User: What surface does this nanobody cover on its target, a Knr4/Smi1-like domain-containing protein from Pseudomonadota?

Target: MPSIPNEYINYVRTKGAFEGLTRDETEPGYVALWPLEELTKNNADIEIEMYAPGFVAFGGNGGGEVLAFDATGAVFMLPLIGMESKYATRIAEDFKELTTRFEI

Starting nanobody: EVQLVESGGGLVKPGGSLRLSCAASGFPFHLFSMAWFRQAPGKEREFVSAITTRGSTYYADSVKGRFTISRDNAKNSLYLQMNSLRAEDTAVYYCARVIKWDRRRLELTLDYWGQGTLVTVSS

Predicted complex (target, then binder):
Amino acid sequence: MPSIPNEYINYVRTKGAFEGLTRDETEPGYVALWPLEELTKNNADIEIEMYAPGFVAFGGNGGGEVLAFDATGAVFMLPLIGMESKYATRIAEDFKELTTRFEI
Amino acid sequence: EVQLVESGGGLVKPGGSLRLSCAASGFPFHLFSMAWFRQAPGKEREFVSAITTRGSTYYADSVKGRFTISRDNAKNSLYLQMNSLRAEDTAVYYCARVIKWDRRRLELTLDYWGQGTLVTVSS
Repeated sequence: MPSIPNEYINYVRTKGAFEGLTRDETEPGYVALWPLEELTKNNADIEIEMYAPGFVAFGGNGGGEVLAFDATGAVFMLPLIGMESKYATRIAEDFKELTTRFEI
Repeated sequence: EVQLVESGGGLVKPGGSLRLSCAASGFPFHLFSMAWFRQAPGKEREFVSAITTRGSTYYADSVKGRFTISRDNAKNSLYLQMNSLRAEDTAVYYCARVIKWDRRRLELTLDYWGQGTLVTVSS
């Protein structure tokens, strides 16, 4: 699995694991970030190393998809059901860009 | 493999209370939003309540103030506390797994349902 970007770690430590809507017309529509202590267990629970190697999950959209970083720190969505790397959709350049979409 | 098993239904008088439970297995329960729906005799299945992975709750207008949805992620369980029950609450109640949720429109897509538990509210 790729390393979790420092931007994510710093955000969750200082602002907490955001849960809420994203602005109109922006993916993912809803975000539930995972607390840092849950990252290892949640990635193991979804078996991401087996089904989508090259990604590390960090949150969900409140439904059947997770948010994940690739090795460059780009943000993707992956389905929880029938997860494969080929179904990954890039939604943001990095975590900082994704946070600009949060409705605070 | 995925299982949702409802329990706690029964016969209760108007004004009474019941607590429904849903035991989940075969998937990482804490990573999915969950919902309760109900189906009265001769009617279509209707939304009752939903809860996000972080515990935010939503209710149909007909049950607001009387019903409380909750979850216990450590026990893989979903609950519905039903108070001030009325005859029109008589239905089979279903636990369901949410796979898509448009929170702005309150539209849910469900992919798995339990077999249901019957609640009868009668004098």

Model: It covers target strand residues E19, L21 and Y30, a helix bearing N42 and D45, and loops carrying D24, W34, G62 to G64, L80 and I81. Numbering runs sequentially along each chain. All structures and binding effects described here are computed predictions, not laboratory measurements.

User: The first round is R104V. Binder R104, in CDR3, lies against target L21 and D24, hydrogen-bonds to the T22 backbone and forms salt bridges with D24 and E103. Does the change reduce affinity?

Model: Yes, predicted affinity falls sharply. The variant cannot be placed reliably, but valine's lack of reach and charge is a plausible cause. The starting sequence remains the working design.

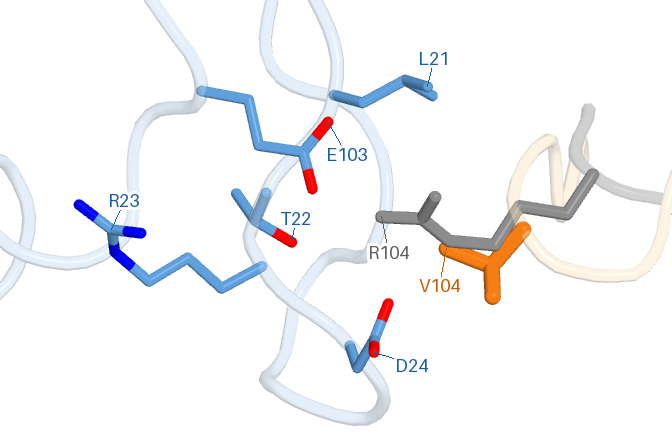
R104V is shown with the old side chain gray, the new one orange, and target L21, T22, D24 and E103 blue. These views use one predicted model apiece and draw its polar contacts as dashes; some don't hold up in repeat predictions, and the text doesn't count them.

User: What happens with S33Y and R54L? Binder S33, in CDR1, hydrogen-bonds to the target's G62 backbone. Binder R54, in CDR2, rests on target E19 and bonds to the L33 backbone.

Model: Predicted binding deteriorates greatly. Both new residues contact target E19, and tyrosine also meets Y30 and G62, but both backbone bonds vanish. Tyrosine may be too bulky here, though the two effects cannot be separated.

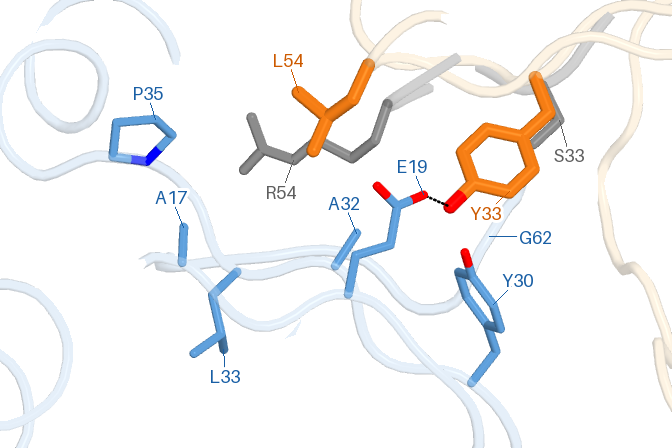
S33Y and R54L appear with target E19, Y30, L33 and G62.

User: Does K100D with L110A, both in CDR3, lose or gain affinity? Binder K100 grazes target G63 and G64, while L110 has no lasting contact.

Model: It gains predicted affinity and becomes the working design. Binder D100 makes a backbone-to-backbone hydrogen bond with target G63, while binder I99 loses its own with target G64. A110 has no lasting contact either, but might influence loop shape. Either change could be responsible.

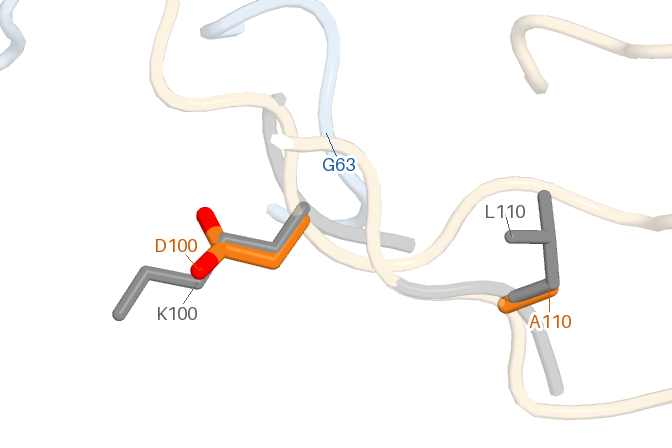
K100D and L110A are shown with target G63.

User: Would L31F with R97Y make binding worse or better? Binder L31, in CDR1, sits against target W34 and N42, and R97, in CDR3, against target I81.

Model: Worse, by prediction. Tyrosine keeps target I81 and phenylalanine adds D45, I46 and L80, but binder H30 loses its hydrogen bonds to target N42 and D45. The larger neighbour may displace that histidine.

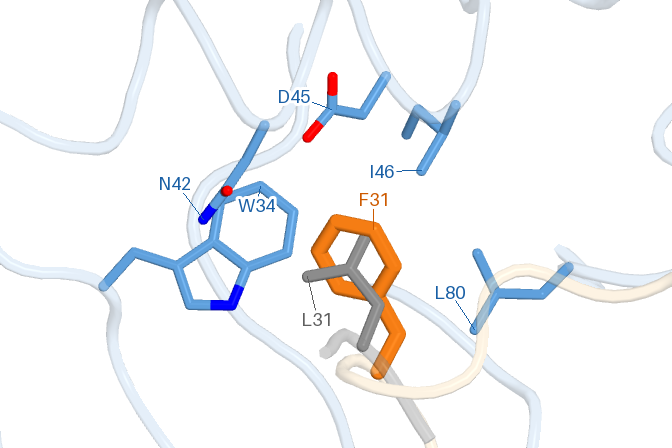
L31F is shown among target W34, N42, D45, I46 and L80.

User: What is the expected outcome of R54L with R97K? Binder R54 touches target E19 and bonds to the A17 and L33 backbones, while R97 leans on target I81.

Model: Greatly diminished binding is expected. No dependable arrangement of the complex emerges, so contacts cannot explain the loss or assign it to either change.

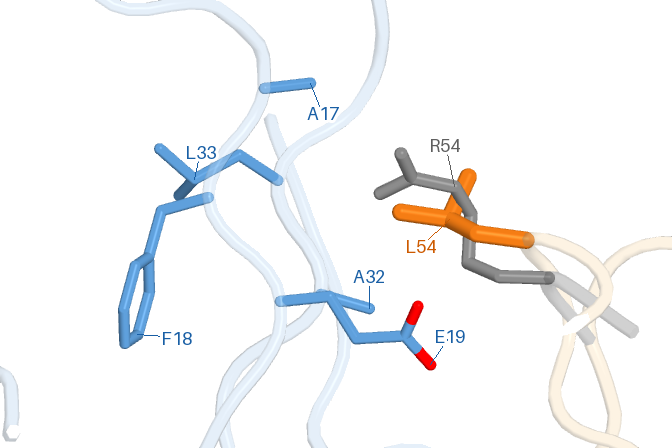
R54L appears with target A17, E19 and L33.

User: What is the net effect of S33L with D111V? Binder S33 bonds to the target's G62 backbone, and D111, in CDR3, brushes target I81.

Model: A large net loss in modelled binding. Leucine touches target G62 without a hydrogen bond, valine has no stable contact, and binder R104 loses its bond to target T22. The serine hydroxyl probably matters, although D111V may contribute.

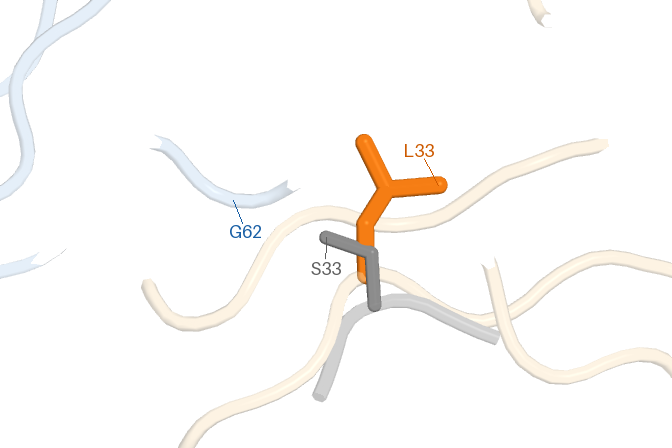
S33L is shown beside target G62.

User: Does L31T with I99N reduce affinity? Binder L31 contacts target W34 and N42, and I99, in CDR3, skims target G63 and G64.

Model: Yes, computed affinity drops steeply, and the nanobody's placement is uncertain. Both changes replace hydrophobic side chains with polar ones, which could weaken packing at the interface or within the loops.

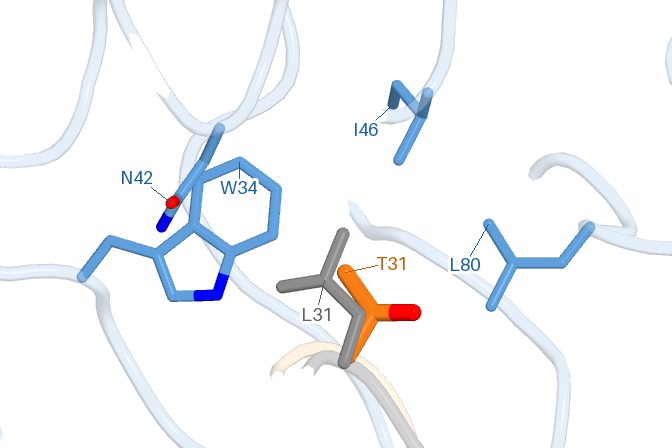
L31T appears with target W34, N42, I46 and L80.

User: What happens with W101F and R103V in CDR3? Binder W101 lightly touches target G62 and G63, and binder R103 lies across target L21 and Y30.

Model: Predicted binding improves, and both changes join the working design. The new residues keep those contacts, and binder T52 now rests against target Y30. Compact valine may suit this hydrophobic patch better than charged arginine, but the smaller ring at 101 could also help.

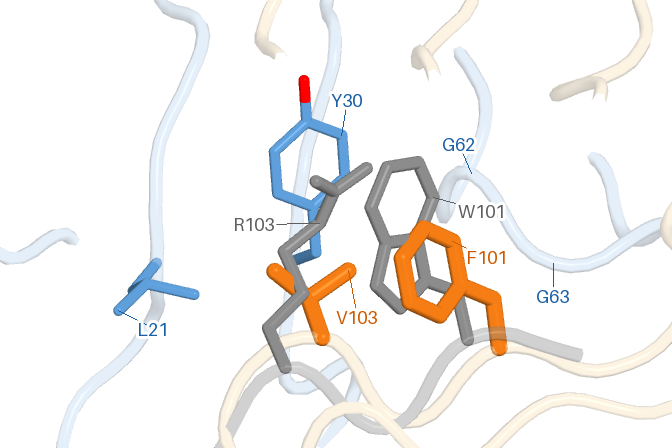
W101F and R103V are shown with target L21, Y30, G62 and G63.

User: Does R54A alone lose or gain affinity? The arginine sits against target E19 and bonds to the L33 backbone.

Model: It gains predicted affinity and is carried forward. Alanine still touches target E19 but gives up the backbone bond. Perhaps accommodating a long, flexible arginine costs more than that bond returns; the contacts alone do not explain the gain.

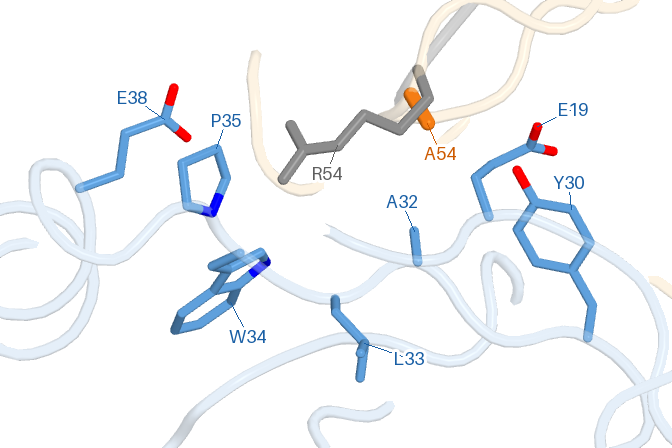
R54A appears with target E19, Y30, L33 and W34.

User: Would D111Y make binding worse or better? Binder D111 only just reaches target I81.

Model: Worse, according to the prediction. Tyrosine finds no steady partner, and a salt bridge that the working design has between binder R105 and target D24 disappears. That suggests an indirect effect on CDR3's shape.

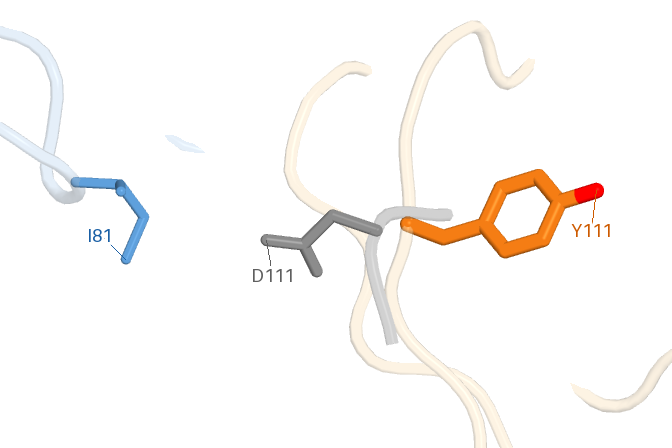
D111Y is shown with target I81.

User: What is expected from L31T with S33T? Binder L31 rests on target W34 and N42, and S33 bonds to the target's G62 backbone.

Model: Much weaker binding is expected. Binder T33 preserves the bond, but T31 leaves target W34 and N42 and merely grazes I46 and L80. Binder R105's salt bridge also goes. Lost leucine packing is a likely cause, though it is not isolated.

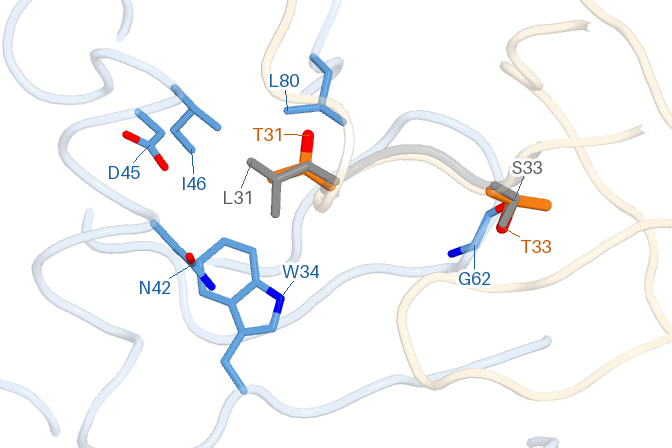
L31T and S33T appear with target W34, N42, I46, G62 and L80.

User: What is the net effect of T52I with R104Y? Binder T52, in CDR2, touches and hydrogen-bonds to target Y30. Binder R104 engages target T22, D24 and E103.

Model: A large predicted loss. Isoleucine touches target Y30 without the bond. Tyrosine bonds to the target's T22 and E25 backbones, but the salt bridges from binder positions 104 and 105 are gone. Neutral contacts seem a poor substitute for charge pairing here.

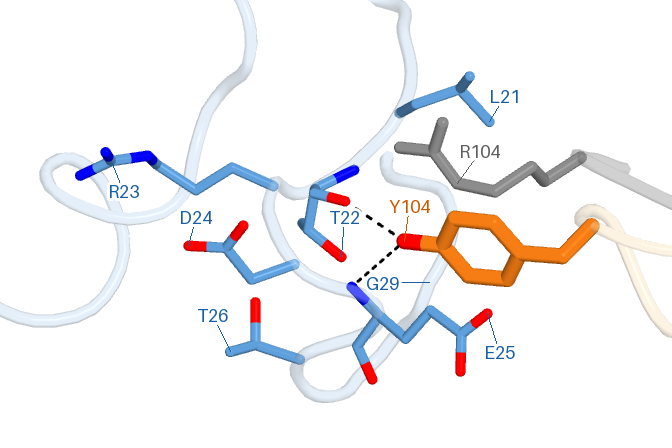
R104Y is shown with target T22, D24, E25 and G29.

User: Does the reversal D100K reduce affinity? Binder D100 shares a backbone hydrogen bond with target G63.

Model: No, predicted affinity seems steady, and the working design keeps D100. Lysine makes the same bond, which needs no particular side-chain charge. This hints that L110A drives the earlier gain, although the surrounding sequence now differs.

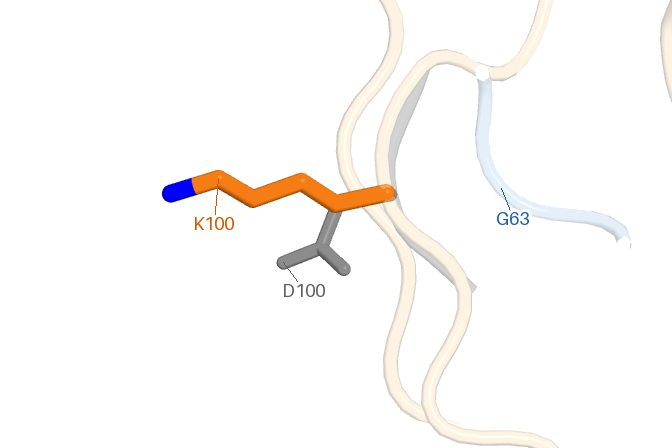
D100K appears beside target G63.

User: What happens with D100E and V103L? Binder D100 bonds to target G63, and V103 sits on target L21 and Y30.

Model: Modelled binding deteriorates. Both replacements keep those contacts, yet binder R104 and R105 lose their salt bridges to target D24. The longer side chains may nudge the loop out of position.

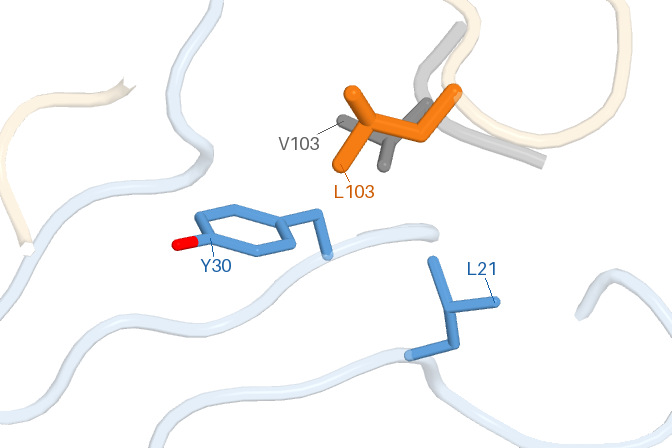
V103L is shown with target L21 and Y30.

User: Does S56L with V103K lose or gain affinity? Binder S56, in CDR2, hydrogen-bonds to target E19, and V103 contacts target L21 and Y30.

Model: It loses a great deal of predicted affinity. Leucine cannot make serine's bond. Lysine keeps target Y30 and bonds to the N61 backbone but leaves L21, and binder R105's salt bridge breaks. Each change plausibly mismatches the polarity of its surroundings.

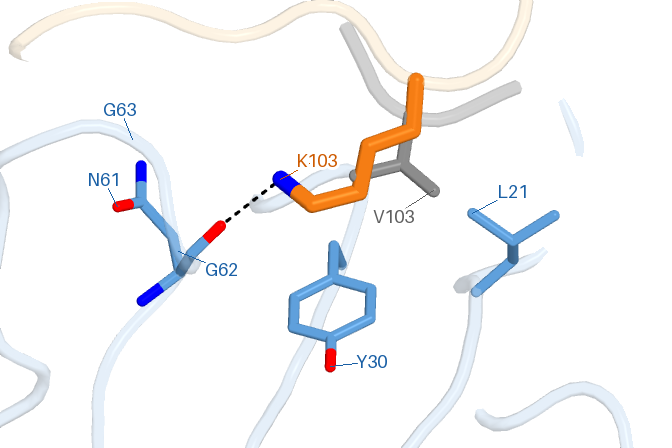
V103K appears with target L21, Y30 and N61.

User: Would P28Y, in CDR1, make binding worse or better? The proline makes only glancing contact with target D45.

Model: Worse, as modelled. Tyrosine settles against target D45, but binder H30 loses its bond there, L31 loses target N42, and R105 loses target D24. Proline's rigidity may help hold CDR1 in shape.

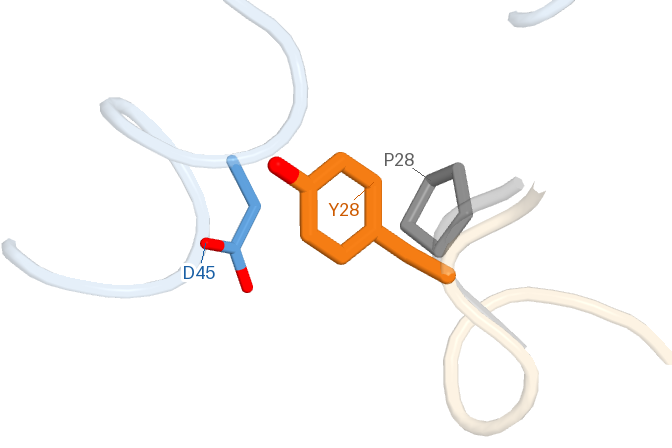
P28Y is shown beside target D45.

User: What is the expected outcome of R97Y with D100E? Binder R97 now just brushes target I81, and D100 bonds to target G63.

Model: Diminished binding is predicted. Both contacts persist, so they offer no explanation for the decline.

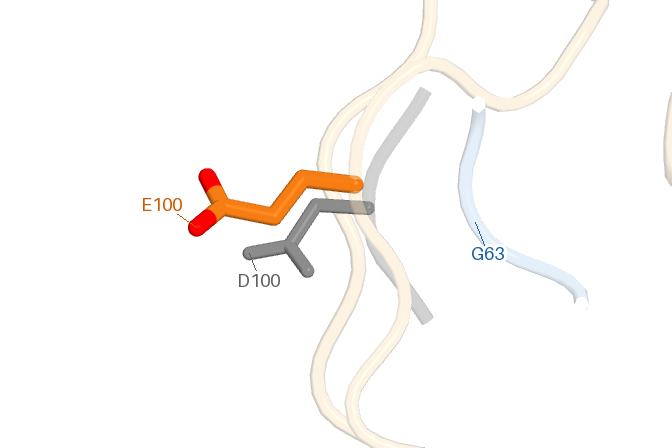
D100E appears with target G63.

User: What is the net effect of I99H with R104Y? Binder I99 skims target G63 and G64, while R104 holds target T22, D24 and E103.

Model: A large loss in computed binding. Histidine gains a backbone bond to target G64 as binder D100 loses its bond to target G63. Tyrosine rests on target E25, and the salt bridges from binder 104 and 105 vanish, again suggesting that the charge matters.

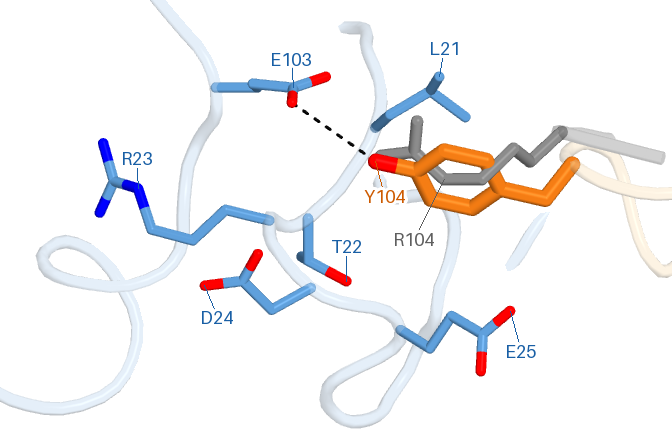
R104Y is shown with target T22, D24, E25 and E103.

User: Does L31I with D111F reduce affinity? Binder L31 lies against target W34 and N42, and D111 grazes target I81.

Model: Yes, predicted affinity decreases greatly. Isoleucine adds target I46 and L80, phenylalanine has no lasting contact, and binder R104 and R105 both lose target D24. As with D111Y, a ring at 111 may disturb CDR3, though L31I could share the blame.

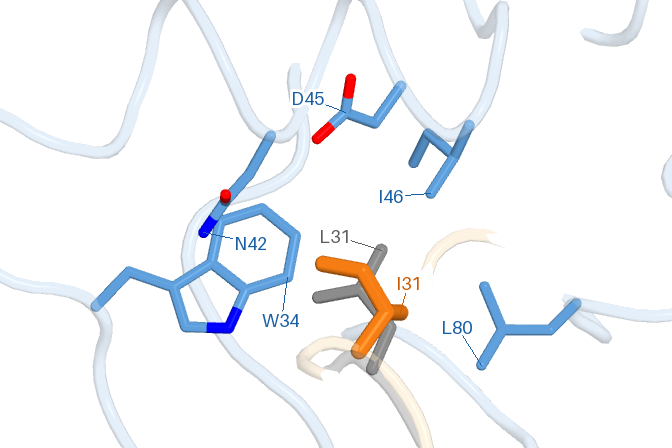
L31I appears among target W34, N42, I46 and L80.

User: Which design is best overall?

Model: The working design carrying R54A, K100D, W101F, R103V and L110A. It is predicted to bind far better than the start, with a confidently modelled interface.

Final nanobody: EVQLVESGGGLVKPGGSLRLSCAASGFPFHLFSMAWFRQAPGKEREFVSAITTAGSTYYADSVKGRFTISRDNAKNSLYLQMNSLRAEDTAVYYCARVIDFDVRRLELTADYWGQGTLVTVSS

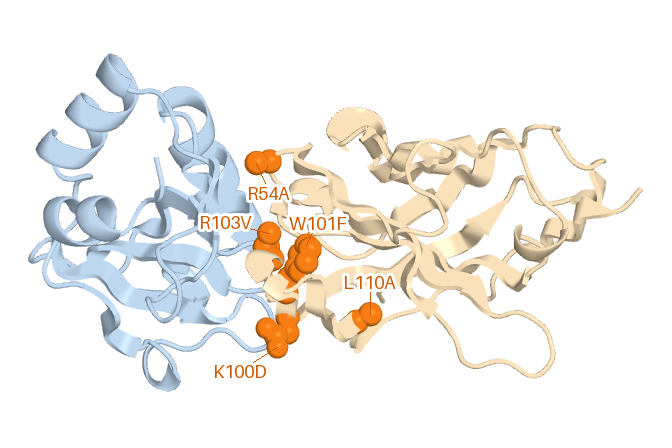
The whole complex shows the target pale blue, the binder pale orange and the changed side chains as orange spheres.

User: What does this target want from a binder?

Model: The predictions favor arginines at binder 104 and 105 facing target D24, with R104 also reaching target E103 and the T22 backbone. They favor modest hydrophobic side chains too: valine at binder 103 on target L21 and Y30, leucine at 31 on target W34 and N42, and alanine at 54 beside target E19. Binder F32 covers target L80 and I81.

Hydrogen bonds complete the interface, from binder H30 to target N42 and D45, S33 to target G62, T52 to target Y30 and S56 to target E19. Binder position 100 bonds through its backbone and accepts aspartate or lysine.

The predictions argue against removing the charge at binder 104 or placing tyrosine at 28 or 111. Less certainly, because those changes come in pairs, they discourage bulk at 33 and 56, longer side chains at 103, and replacing L31, R97 or I99. Extra local contacts tend not to pay when they cost hydrogen bonds or salt bridges elsewhere.